# Mutations in a nanobody directed at a Laceyella MarR-family regulator

The target was a DNA-binding transcriptional regulator of the MarR family from Laceyella. Its site consisted mainly of helices, with adjoining loop and strand residues, and combined basic, acidic and nonpolar patches.

Target sequence: MDDGKIGEHLLRLVQLYRDGLYLYHQTLQCQYKEMGLTMLQAKIIHLLKRDGPQPLGQVSRRLDMPNSSLSEIVDRLEDRGLLCRERDQKDRRVVRVHLSPACLKRLEALEEREVQMLRQMWPHAELDDILLLTEKLSRFVKILSKTIDKGVTVR

Starting nanobody (VHH) sequence: QVQLVESGGGLVQAGDSLRVSCAGSGFDIGRYSMGWFRQAPGKEREFVASISYTGYTNYADSVRGRFTISRDNAESMMYLQMNSLKPEDTAVYYCAATVAWRLRLTKEGQFYYWGQGTQVTVSS

Structure prediction before any mutation:
Amino acid sequence: MDDGKIGEHLLRLVQLYRDGLYLYHQTLQCQYKEMGLTMLQAKIIHLLKRDGPQPLGQVSRRLDMPNSSLSEIVDRLEDRGLLCRERDQKDRRVVRVHLSPACLKRLEALEEREVQMLRQMWPHAELDDILLLTEKLSRFVKILSKTIDKGVTVR
Amino acid sequence: QVQLVESGGGLVQAGDSLRVSCAGSGFDIGRYSMGWFRQAPGKEREFVASISYTGYTNYADSVRGRFTISRDNAESMMYLQMNSLKPEDTAVYYCAATVAWRLRLTKEGQFYYWGQGTQVTVSS
């Protein structure tokens, strides 16, 4: 085994991973612009997409903004049919927010357009190559999740 | 519009195996992370297993090594294979779905949609 060569390629993998995160965030920004969202509205939608339904107070803390300011923005998103509020089943004093079915459907449509764009930019992709990449990325994600489980934070 | 329907529950003996299924309709299951929760009489609903839309799985410690979650996106199905069943596995088993893309989906509050549940009873 060539330990020096393994280390060299692991460094390249880390660099590619960081490039991938950057490109993913660029894609998200473009998608939310197409939905007509302000930057702050987009952050709220992204947080709910990433983490799922959650207490409004948790969103306030994660975005480092006052509850009253967040509530006003959530009101506007709710008026647009993009968010829903509901009371927590276990503690009725807690208000939870989640993405509406309409918002979820619009996000699915954006994801489908992303797949269509990849088809256009990769017209001669062979299925075997796509499957192999998918398999290897899946394994890499599992390795990264173990790193987080051991207390190493990737931020 | 989104509907989740569990099936495959029943009465079995301790040590037996059982597979419960969850059929999804009204949505593309491949865009969702899925999970199994269970509720024994008089107890809070608890996490059993989850599988992300890319296939990453997580299990409660009480079932790890005995239960296997899987999905078949083409058939709009999710499964829970339960081996070496114990009386304490007796519960109503619920399937659930979420658009959240976090890998560690273990809390019921993270799930948007829920099925009606299927009873699994394990006698000693």

Numbering is sequential along each chain and follows no antibody scheme. In the starting model, the binder's CDR1 faced target E108, E111 and E112, CDR2 lay against target K142 and S145, and CDR3 ran along target L48 to P53. All structures and binding effects described here were computed, not measured. Each step mutated the parent sequence, meaning the best design up to that point, and was compared with it.

## Step 1: W101R

Binder W101, in CDR3, rested against target K49 and R50 and shared a backbone-to-backbone hydrogen bond with R50. W101R was a large predicted regression from the parent sequence and was discarded. The variant could not be placed reliably on the target. Repulsion from the two basic target residues may have contributed.

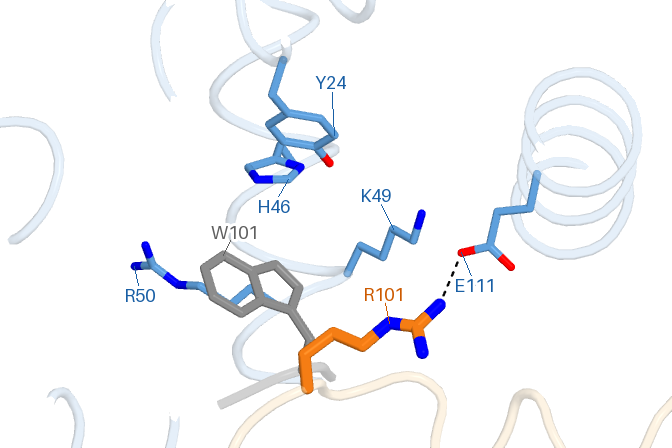
W101R near target K49 and R50, with the old side chain in gray, the new one in orange and target residues in blue. Only one of the repeated predictions is pictured each time, with dashes for its possible hydrogen bonds; the description keeps to bonds found in a majority of the models.

## Step 2: W101L

W101L replaced the same ring beside target K49 and R50 with a branched aliphatic side chain. The modelled effect was strongly unfavorable, and tryptophan stayed. No dependable complex emerged. Because leucine is neutral, charge alone could not explain both results at this position.

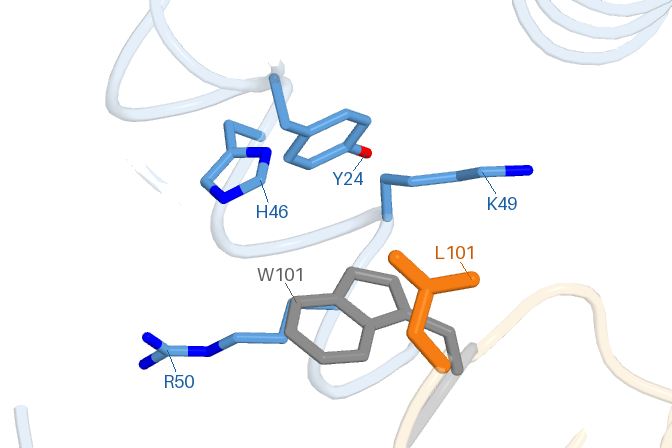
W101L beside target Y24, H46, K49 and R50.

## Step 3: Y32F

Binder Y32, in CDR1, hydrogen-bonded to target E108, and Y32F removed its hydroxyl. This variant was expected to bind on par with the parent sequence and was not adopted. F32 made no consistent contact, but binder R31 gained a salt bridge to target E108 and contact with E112, while binder W101 reached target H46. The lost bond was apparently dispensable or compensated.

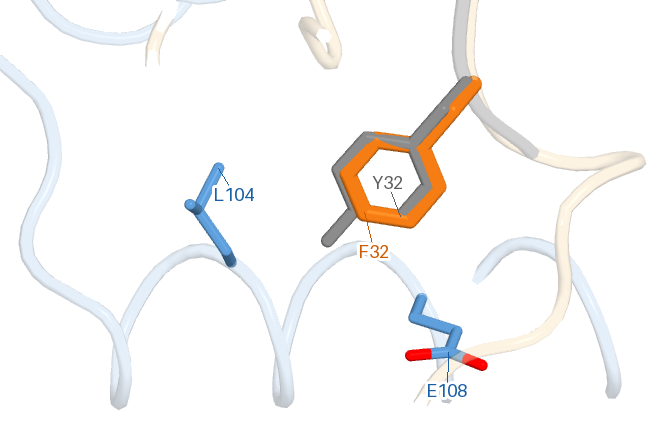
Y32F beside target L104 and E108.

## Step 4: W101S

W101S put a small polar residue where the indole had leaned on target K49 and R50. With serine in place, predicted binding rose, and the variant became the parent sequence. S101 lost the packing but kept the backbone bond to target R50 and added one to K49. Binder R31 also gained a salt bridge to target E108. Serine may have let the backbones pair more closely, whereas arginine and leucine perhaps offered neither that freedom nor tryptophan's flat packing surface.

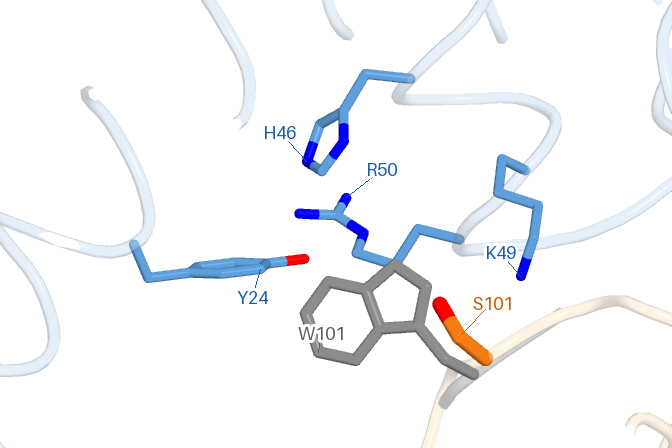
W101S beside target Y24, H46, K49 and R50.

## Step 5: Q110V

Binder Q110, in CDR3, hydrogen-bonded to the backbone of target D51. Q110V was a computed regression and was dropped. Valine only grazed target D51, G52 and P53, probably because its short, nonpolar side chain had neither glutamine's reach nor its hydrogen-bond donor. Binder R102 no longer lay close to the like charge of target R50, but this was evidently insufficient compensation.

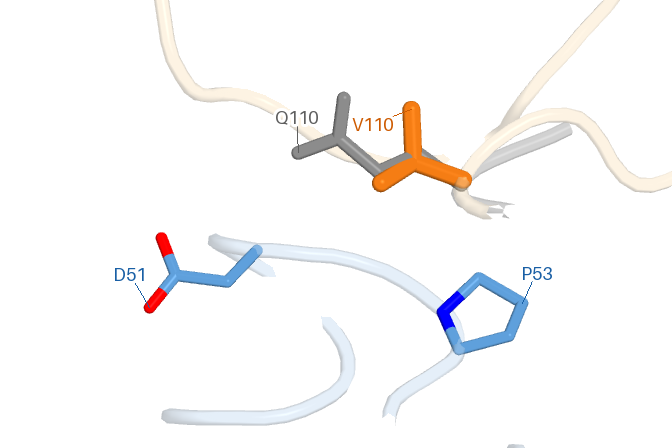
Q110V beside target D51 and P53.

## Step 6: Y56L and S101E

Binder Y56, in CDR2, lay against target K142 and S145 and hydrogen-bonded to S145, while binder S101 paired with the backbone of target K49 and R50. Together, Y56L and S101E were predicted to be highly unfavorable, and neither was kept. No reliable binding geometry was found, although glutamate complemented the nearby positive charges. Loss of the ring or disturbed backbone pairing could have been responsible, but the effects were not separable.

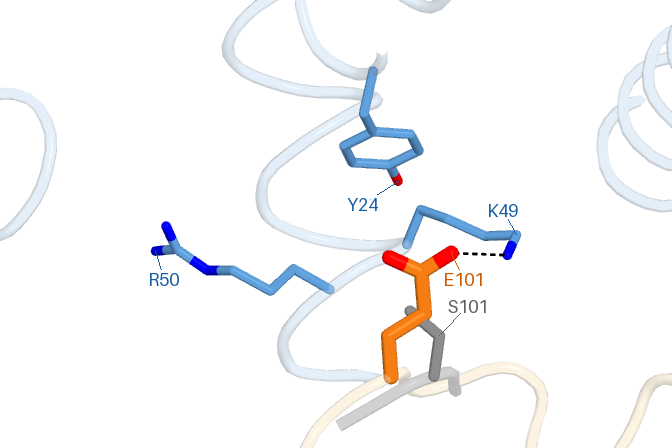
S101E beside target Y24, K49 and R50.

## Step 7: R102Q

Binder R102, in CDR3, formed a salt bridge with target D51 and both packed and backbone-paired with R50, while sitting near the positive charges of target R50 and R62. For the R102Q variant, expected binding was about equal to that of the parent sequence, which was retained. Glutamine preserved the packing and backbone bond and hydrogen-bonded to D51; binder Y112 lost its bond to target L99. Relief of repulsion may have offset the lost salt bridge.

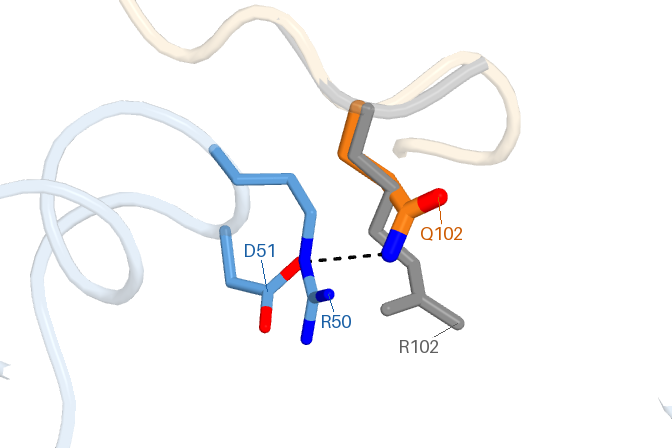
R102Q beside target R50 and D51.

## Step 8: L103F

Binder L103, in CDR3, made a hydrophobic contact with target V141. With L103F in place, predicted binding fell sharply, so leucine remained. The model gave no trustworthy placement, leaving crowding of the target helix by the larger, rigid ring as only a possible cause.

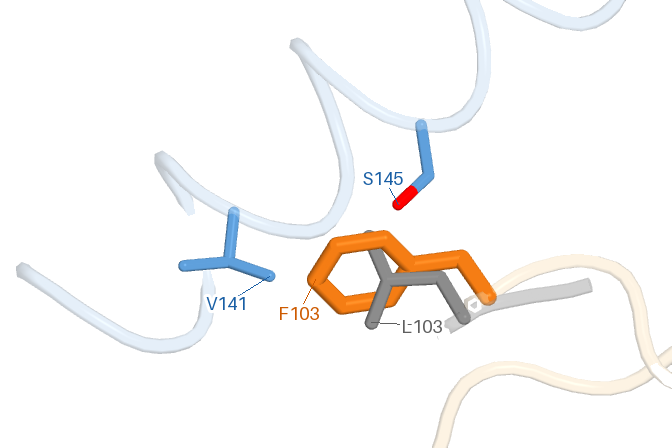
L103F beside target V141 and S145.

## Step 9: G109Y

Binder G109, in CDR3, hydrogen-bonded through its backbone to target R96. G109Y was a severe modelled regression and was rejected. No convincing complex was obtained. Tyrosine may have lacked room, or the loop may have needed backbone angles that glycine adopts more easily.

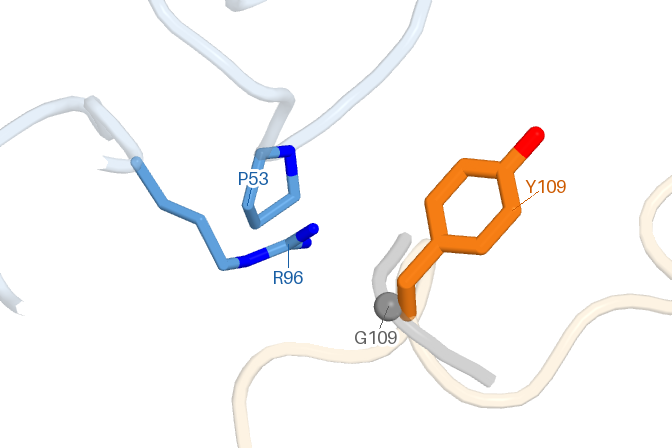
G109Y beside target P53 and R96.

## Step 10: Y112F

Binder Y112, in CDR3, contacted target P53 and H98 and hydrogen-bonded to the backbone of target L99. Y112F had essentially no predicted effect and was not carried forward. Phenylalanine kept the packing without the bond, suggesting that the hydroxyl added little overall. Elsewhere, binder R104 gained a bond to the backbone of target S145, and binder R31 lost its salt bridge to target E108.

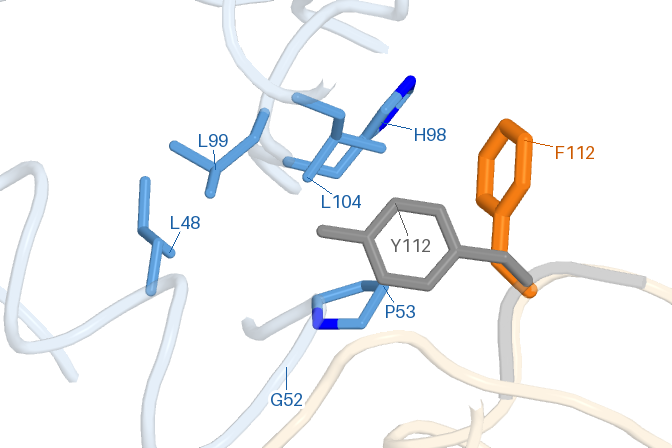
Y112F beside target P53, H98 and L99.

## Step 11: V99D

Binder V99, in CDR3, touched target L104 and hydrogen-bonded through its backbone to target K49. The V99D variant was expected to bind more weakly than the parent sequence and was set aside. Aspartate retained both contacts, but binder Y112 lost its bond to target L99. Partly burying a carboxylate against leucine probably carried a desolvation cost.

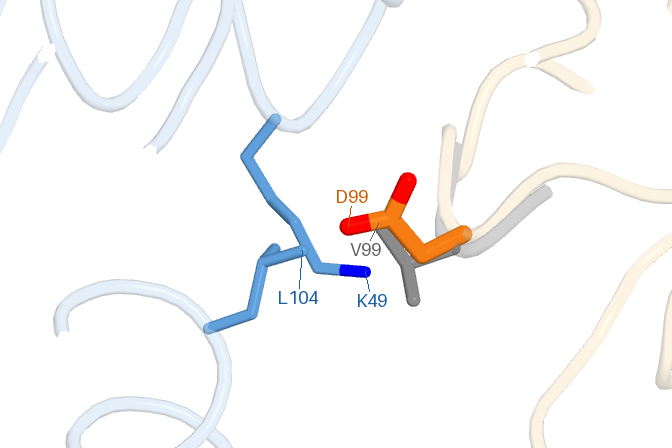
V99D beside target K49 and L104.

## Step 12: Q110N and Y112M

Q110N shortened the binder side chain that reached the backbone of target D51, and Y112M replaced the tyrosine that contacted target P53, H98 and L99. With both in place, computed binding dropped steeply, and the pair was discarded. The variant had no well-defined bound position, and this step alone could not assign the loss to either mutation.

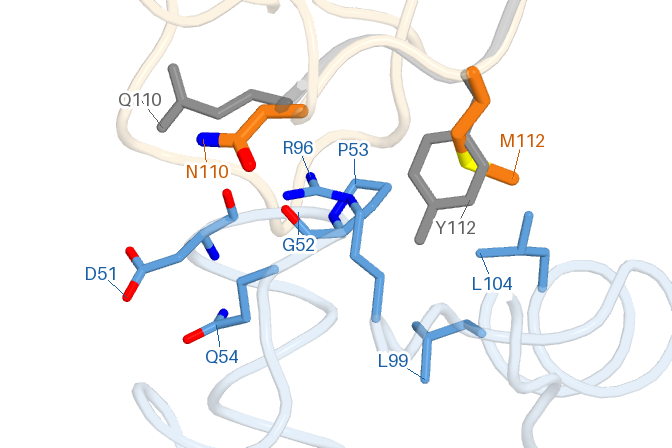
Q110N and Y112M, laid onto the earlier design's pose, near target D51, P53 and L99.

## Step 13: R31F

Binder R31, in CDR1, formed salt bridges with target E108, E111 and E112. R31F was a major predicted regression, and arginine was retained. No credible arrangement of the complex was found. Phenylalanine cannot balance a cluster of carboxylates, so the mutation likely removed an electrostatic anchor.

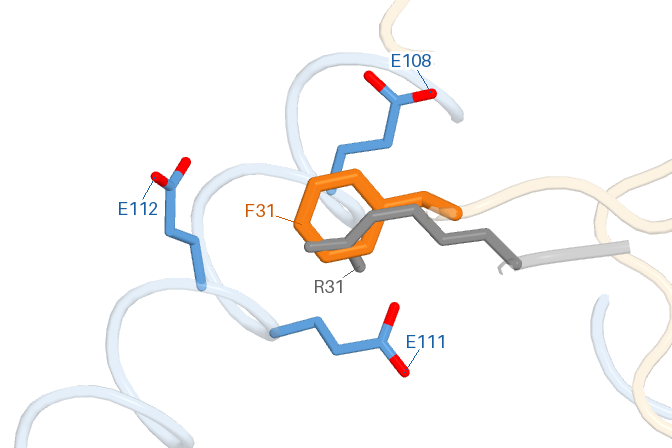
R31F beside target E108, E111 and E112.

## Step 14: R102Y and G109Q

Binder R102 engaged target R50 and D51, and the backbone of binder G109 bonded to target R96. The combination of R102Y and G109Q was computed to be very unfavorable and was not kept. Its contacts could not be determined reliably. A need for glycine at 109 would fit step 9 as well, but R102Y could also have contributed.

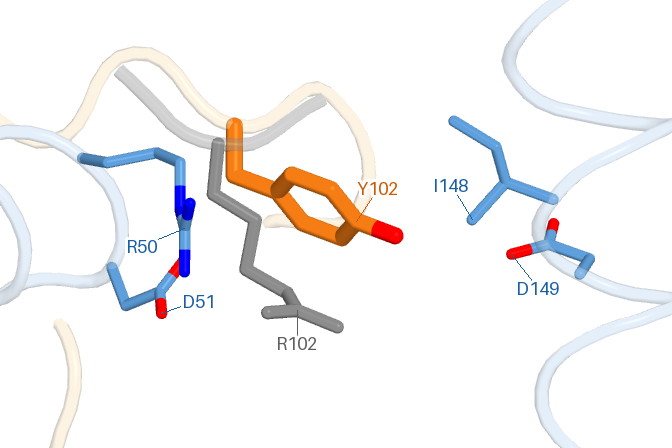
R102Y beside target R50, D51, I148 and D149.

## Step 15: Y112M

Y112M alone replaced the binder tyrosine that lay on target P53 and H98 and bonded to the L99 backbone. This variant was expected to bind more strongly than the parent sequence, and it took over that role. Methionine kept only the P53 contact, so the contacts did not explain the gain; its flexibility may have eased the loop's fit. The result implicated Q110N in the loss at step 12, at least alongside M112.

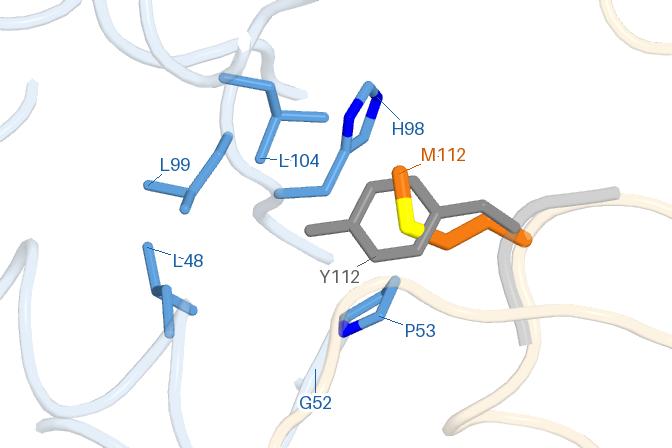
Y112M beside target P53, H98 and L99.

## Step 16: Y56F and V99Y

Y56F removed the hydroxyl from the binder ring lying against target K142 and S145, and V99Y enlarged the binder residue touching target K49 and L104. With both in place, predicted binding rose, and both were kept. F56 lost the S145 hydrogen bond but extended its packing to target V141. Y99 kept the backbone bond to K49, spread across target K49, G52, P53, H98, L99 and L104, and hydrogen-bonded to the L99 backbone. Binder S101 gained a further bond to the target K49 backbone, and binder M112 reached target H98. Y99 appeared to inherit the former role of Y112, although neither mutation was tested alone.

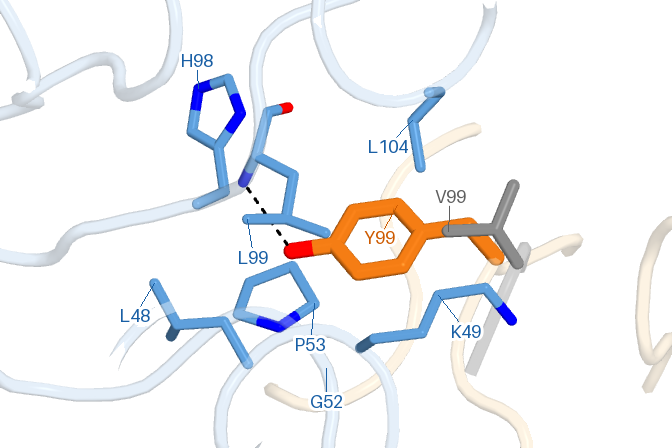
V99Y beside target K49, G52, P53, H98, L99 and L104.

## The design carrying Y56F, V99Y, W101S and Y112M

The best design overall came from step 16. It was predicted to bind far better than the starting nanobody, and its interface was modelled with confidence.

Final sequence: QVQLVESGGGLVQAGDSLRVSCAGSGFDIGRYSMGWFRQAPGKEREFVASISYTGFTNYADSVRGRFTISRDNAESMMYLQMNSLKPEDTAVYYCAATYASRLRLTKEGQFMYWGQGTQVTVSS

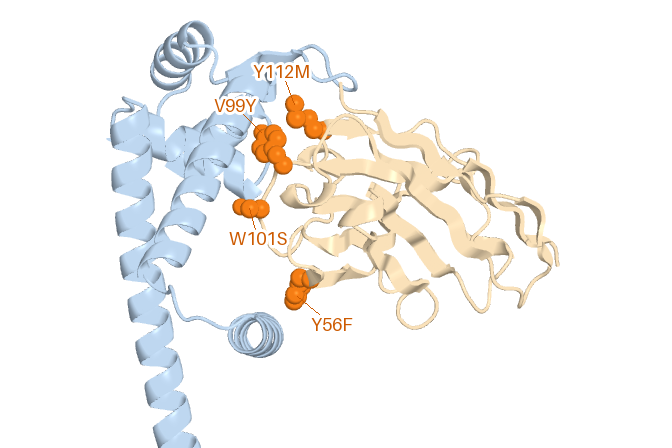
The final complex, with the target in pale blue, the binder in pale orange and side chains that differ from the start as orange spheres.

## What the predictions favored

The predictions favored a CDR3 that paired its backbone with target K49 and R50, best served by serine at binder position 101. Around it, they favored tyrosine at binder 99 with methionine at 112 over target P53 and H98, and phenylalanine at binder 56 with leucine at 103 against target V141. The choices at 56 and 99 were supported only as a pair.

Arginine at binder 31 suited the target's glutamate cluster. The final model also paired binder R104 with target D149 and binder E108 with target K90, though neither pair was probed. Binder position 102 accepted arginine or glutamine, and 32 accepted tyrosine or phenylalanine.

On the binder, the predictions argued against arginine or leucine at 101, aspartate at 99, and phenylalanine at 31 or 103. They favored keeping glycine at 109, next to target R96, and glutamine at 110, where a long polar side chain could reach the backbone of target D51.